The target was a BrnT family toxin from the Microgenomates group, and the sequence used may be only one domain of the protein.

Target sequence: MKFKDLAGFDWNKANKQKNLVKHKVYYKECEEVFFNKPLIFFQDEKHSLKEKRYGVFGQTNNKRLLTIIFTIRNNKVRAISARDQNKKERKQYEQN

The binder was a nanobody of 112 residues. Numbering runs sequentially along each chain and follows no antibody scheme.

Starting nanobody: EVQLVESGGGLVQAGGSLRLSCVASGIIISENIMAWYRQPPGNERDWVATIIDETLFYADSVKGRFTVSRDNAKNTLYLQMNSLEPEDTATYYCWDDRNRIWGQGTLVTVSS

The target site centred on the strand residues I40 to Q43, Y54, F70, I72 and V77, and also took in the N-terminal loop from M1 to L6. The starting nanobody met it largely through CDR2, with help from the framework, CDR1 and CDR3. Each mutant was compared with the parent, meaning the best design up to that point. All structures and effects on binding here are computed estimates, not measurements.

## Mutant 1: L56P

With L56P in place, predicted binding was weaker than for the parent. L56, in CDR2, had rested against target F3 and K4 and formed backbone hydrogen bonds with K4 and L6. Proline has no backbone NH to donate and may have disrupted that pairing, but the mutant could not be placed reliably on the target. Leucine stayed.

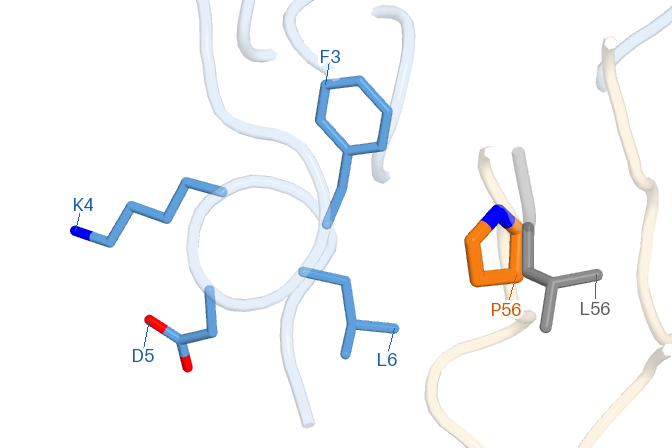
L56P near target F3, K4, D5 and L6, with the old side chain in gray, the new one in orange and target residues in blue. Throughout, dashed lines are the polar contacts of just the one model drawn; the description keeps to bonds found in a majority of the models.

## Mutant 2: R98P

As a variant of the parent, R98P was a stronger predicted binder. This CDR3 position gave up a salt bridge with target E45 and only grazed Q43. Elsewhere, binder E31 gained a backbone hydrogen bond to Q43 and binder W95 settled against I40. The salt bridge was apparently dispensable, and the benefit may have come from how the surrounding residues sat. R98P was carried forward.

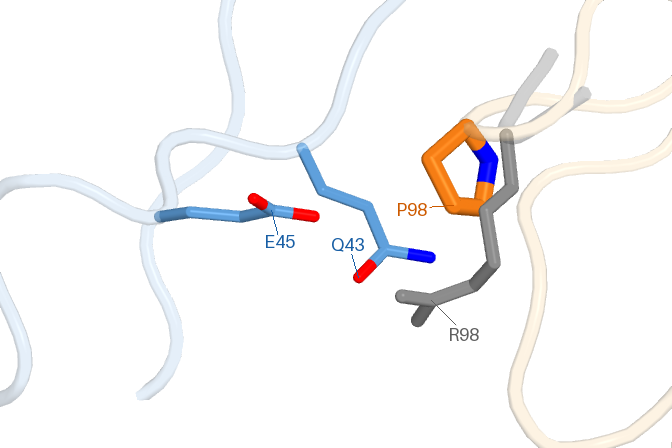
R98P beside target Q43 and E45.

## Mutant 3: T55V

With T55V, predicted binding weakened. Valine kept this CDR2 residue's contacts with target L6 and I72 but lost its hydrogen bond to N75. The two side chains are similar in shape, so the missing hydroxyl was the likely cause. Threonine was retained.

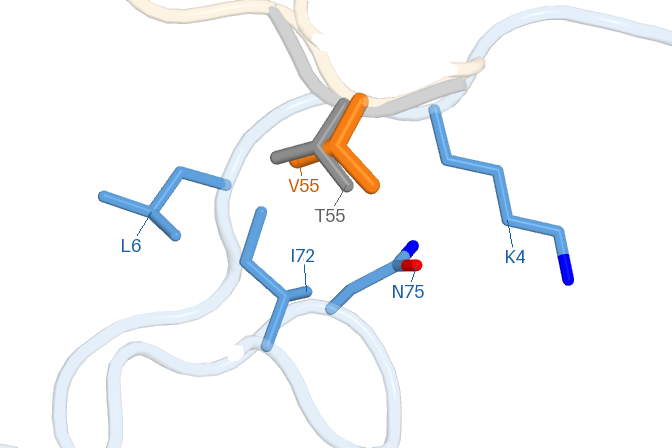
T55V with target K4, L6, I72 and N75.

## Mutant 4: D53R

With D53R, the binder was predicted to hold the target far less firmly. The CDR2 aspartate had only brushed target F3 and Y54, whereas arginine lay against Y54. That closer contact did not explain the drop, but a positive charge near target K52 may have been unfavorable. The mutation was dropped.

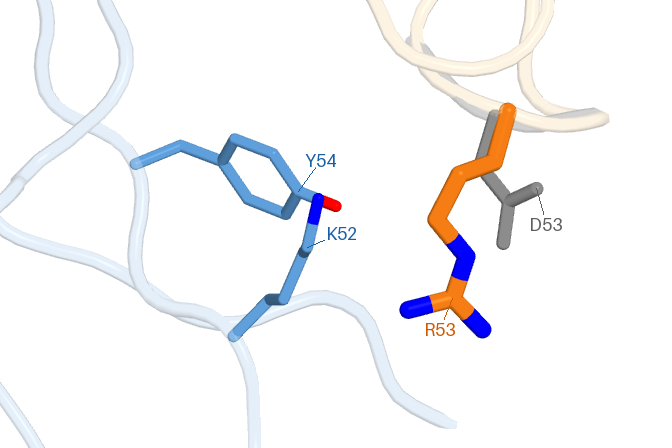
D53R near target K52 and Y54.

## Mutant 5: I33L

Here is what I33L did to the binder: it raised predicted affinity. In CDR1, leucine kept the contacts with target F41, F42 and Y54 and let go of Q43. Binder E31 moved from Q43 to K52, forming a backbone hydrogen bond and a salt bridge. Binder Y37 switched its hydrogen bond from the backbone of L39 to that of F41, while binder I52 lost touch with F41. Leucine's different branching may have allowed a better seating on this aromatic surface. I33L joined the parent.

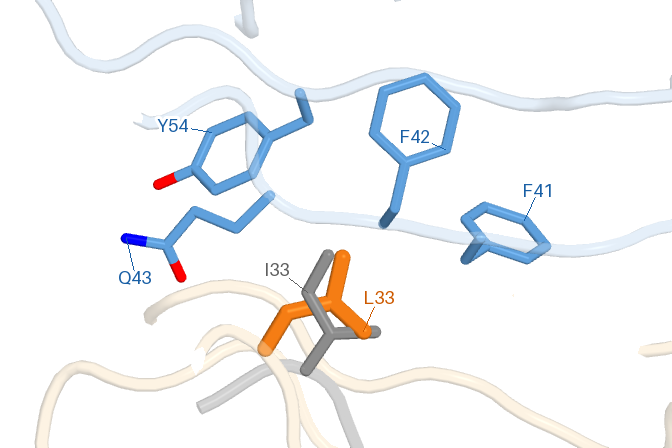
I33L with target F41, F42, Q43 and Y54.

## Mutant 6: L56K

With L56K in place, modelled binding was far weaker than for the parent. Lysine made only a glancing contact with target D5, and both the packing against F3 and K4 and the backbone bonds to K4 and L6 disappeared. Binder I51 and I52 also lost their hold on F3 and I72. A new salt bridge between binder D53 and target K52 evidently did not compensate for the loosened CDR2. The parent was unchanged.

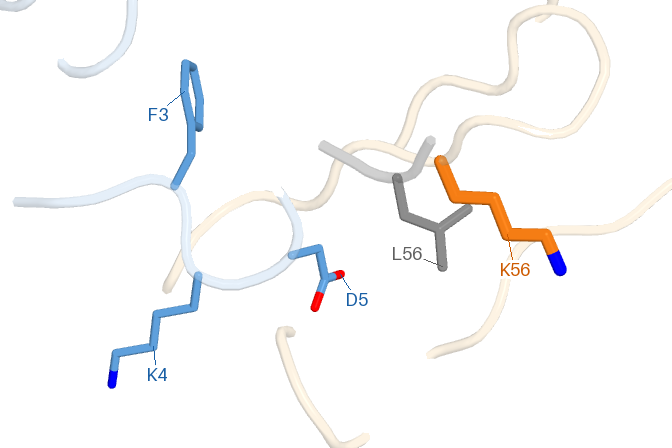
L56K beside target F3, K4 and D5.

## Mutant 7: L56N

As a variant of the parent, L56N was a far weaker predicted binder. Asparagine preserved the backbone bonds to target K4 and L6 but no longer pressed against F3 or K4. Binder E54 also came away from F3, and I52 from I72. Backbone pairing alone seemed insufficient without leucine's nonpolar side chain, so leucine remained.

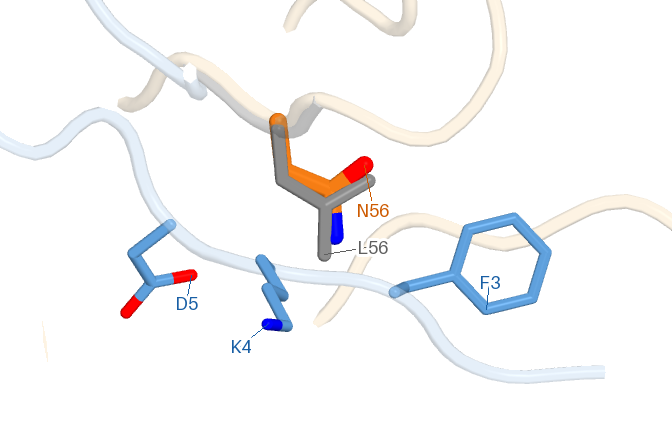
L56N near target F3, K4 and D5.

## Mutant 8: E54D

With E54D, predicted binding held about steady. The shorter CDR2 side chain lost contact with target M1 but kept F3 and the backbone hydrogen bond with K4. Reaching M1 therefore seemed to matter little. The parent kept glutamate.

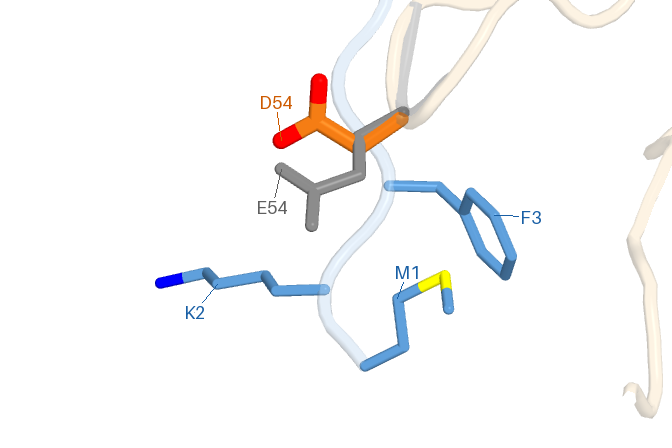
E54D with target M1, K2 and F3.

## Mutant 9: E31Y

With E31Y, the binder was expected to hold the target far less firmly. The CDR1 glutamate had made a salt bridge and a backbone hydrogen bond with target K52. Tyrosine lost both and only skimmed M1 and K52, although binder Y37 regained its bond to the L39 backbone. A bulky, neutral ring was probably a poor partner for the lysine. The mutation was not kept.

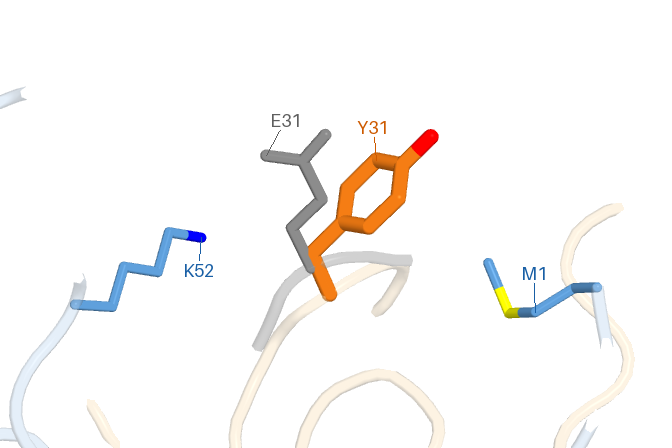
E31Y near target M1 and K52.

## Mutant 10: Y58H

Here is how Y58H affected the binder: it raised predicted affinity. Both tyrosine and histidine made only marginal contact with target D5, so this CDR2 position's own contacts did not explain the gain. The neighboring binder residue F57 newly reached target F70, which hinted at an indirect effect. Y58H was carried forward.

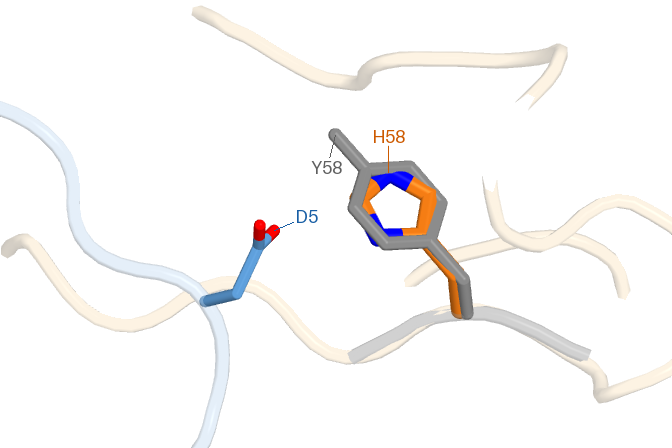
Y58H beside target D5.

## Mutant 11: N32H

With N32H in place, predicted binding was about the same as for the parent. Either CDR1 side chain just brushed target Q43, suggesting a peripheral position. Binder E31 lost its backbone hydrogen bond to K52 at no clear cost. Asparagine stayed.

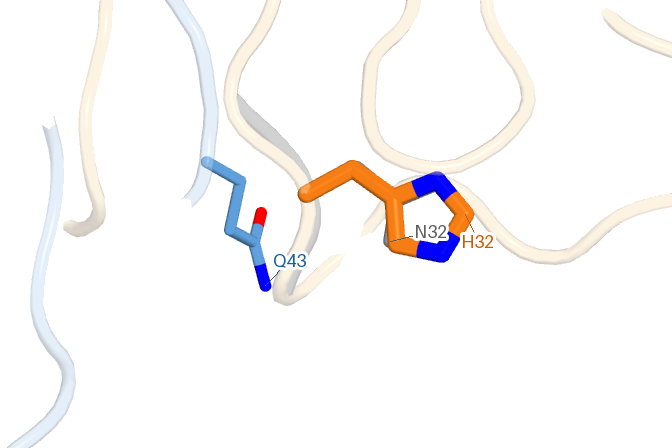
N32H near target Q43.

## Mutant 12: L56H

As a variant of the parent, L56H was a far weaker predicted binder. Histidine kept leucine's contacts with target F3 and K4 and the backbone bonds to K4 and L6, and added packing and hydrogen bonds with D5. Binder P98 gained contact with Q43, while E54 lost F3. These contacts did not account for so large a drop. As with lysine and asparagine, a polar side chain may have been costly in a spot suited to leucine. The parent stood.

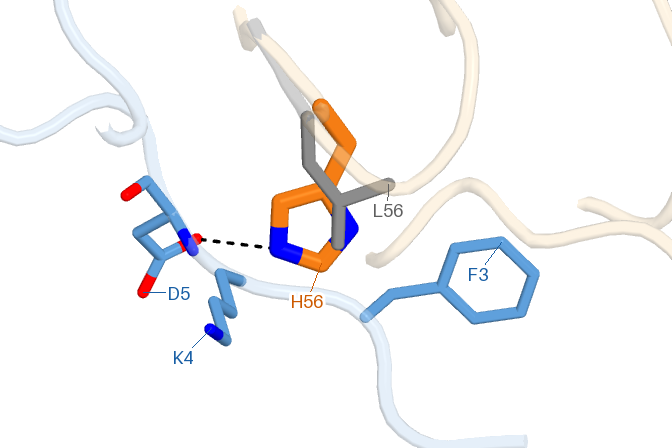
L56H with target F3, K4 and D5.

## Mutant 13: T50V

With T50V, computed binding held roughly steady. Valine sat against target F41 as the CDR2 threonine had, so the hydroxyl appeared unnecessary here, unlike at binder position 55. Nearby, binder E54 lost F3, F57 lost F70 and E31 lost its backbone bond to K52, with little net effect. Threonine was retained.

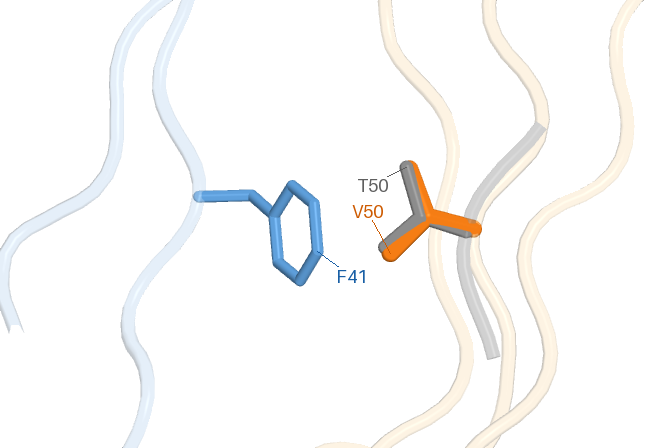
T50V beside target F41.

## Mutant 14: D97A

With D97A, the binder was predicted to hold the target more firmly. The CDR3 aspartate had contacted target F42 and Q43, and alanine kept only F42. Binder W95 and Y37 gained hydrogen bonds to the backbones of F41 and L39. Binder L33 shifted from F42 toward Y54, and F57 left F70. Removing a charge beside a phenylalanine may have let the binder sit better along the target strand. D97A joined the parent.

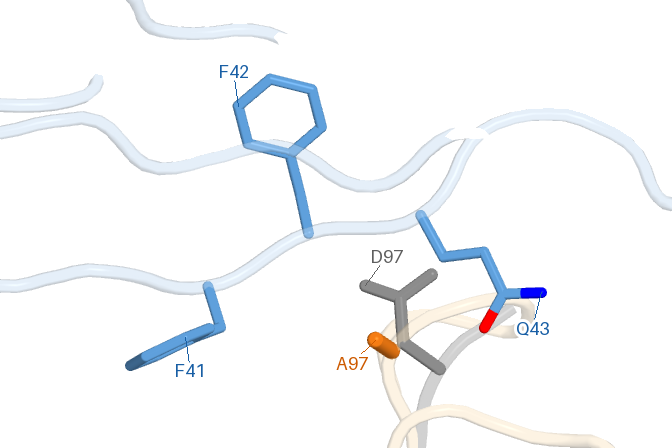
D97A with target F41, F42 and Q43.

## Mutant 15: I51L

Here is what I51L did: it lowered predicted affinity. The CDR2 leucine still contacted target F3, and binder R70 now did too. However, binder L56 lost its packing against F3 and K4, and E31 lost its salt bridge with K52. The altered branching may have disturbed the fit around F3. Isoleucine stayed.

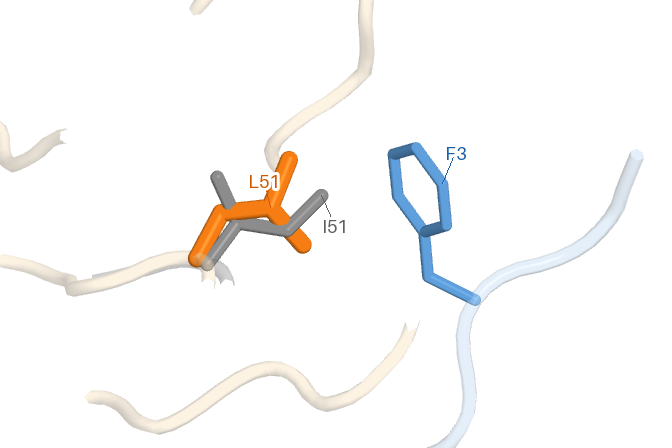
I51L beside target F3.

## Mutant 16: P98M

With P98M in place, predicted binding was about the same as for the parent. Methionine kept proline's contact with target Q43 and extended to E45. Binder A97 gained a backbone bond with Q43, R100 reached F42 and R70 reached F3, while E31 lost its salt bridge with K52. The earlier gain over arginine thus did not seem to require proline's rigidity. The parent was unchanged.

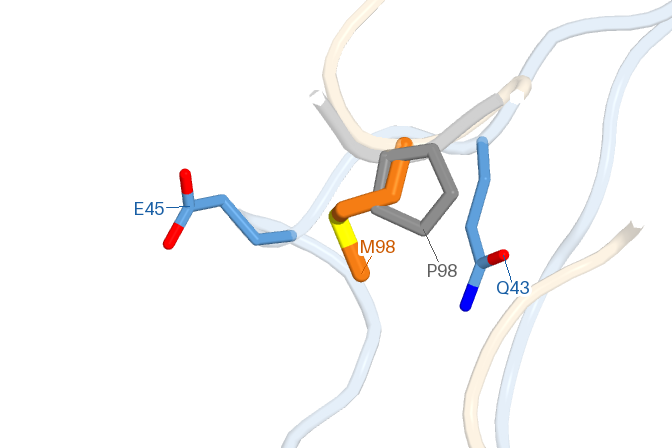
P98M near target Q43 and E45.

## Final design

The best design was I33L+Y58H+D97A+R98P. It was predicted to bind far better than the starting nanobody, and its interface was modelled with confidence.

Final nanobody: EVQLVESGGGLVQAGGSLRLSCVASGIIISENLMAWYRQPPGNERDWVATIIDETLFHADSVKGRFTVSRDNAKNTLYLQMNSLEPEDTATYYCWDAPNRIWGQGTLVTVSS

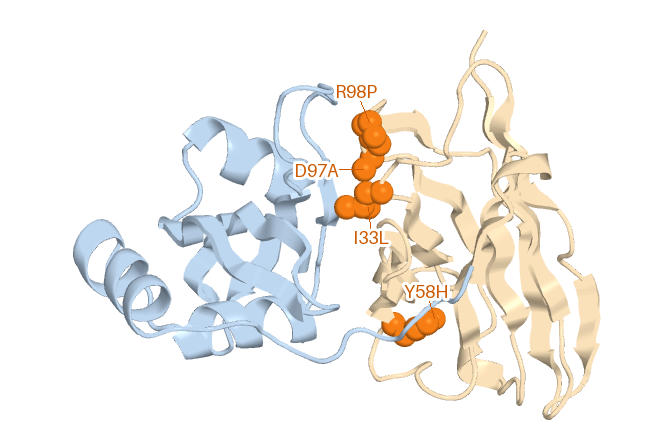
The final complex, with the target in pale blue, the binder in pale orange and the side chains that differ from the start as orange spheres.

## What the target wants

The predictions favored a CDR2 paired with the target's N-terminal loop through the backbones of binder E54 and L56, with I51 and L56 set against target F3. Leucine outperformed every replacement at position 56, even one that made extra hydrogen bonds. Binder I52 and F57 covered the nonpolar patch of target F41, Y54, F70, I72 and V77, and T55 appeared to need its hydroxyl for N75.

Along the target strand, the models favored leucine at binder position 33 and uncharged residues at 97 and 98, with Y37 and W95 bonding to the target backbone and W47 resting on L39 and F41. Near target K52 they favored the acidic binder residues E31 and D53. Histidine was preferred to tyrosine at 58 for unclear reasons, and positions 32, 50 and 54 tolerated the changes tried.

The predictions argued against proline or polar residues at binder position 56, a positive charge at 53, an aromatic ring at 31, valine at 55 and leucine at 51.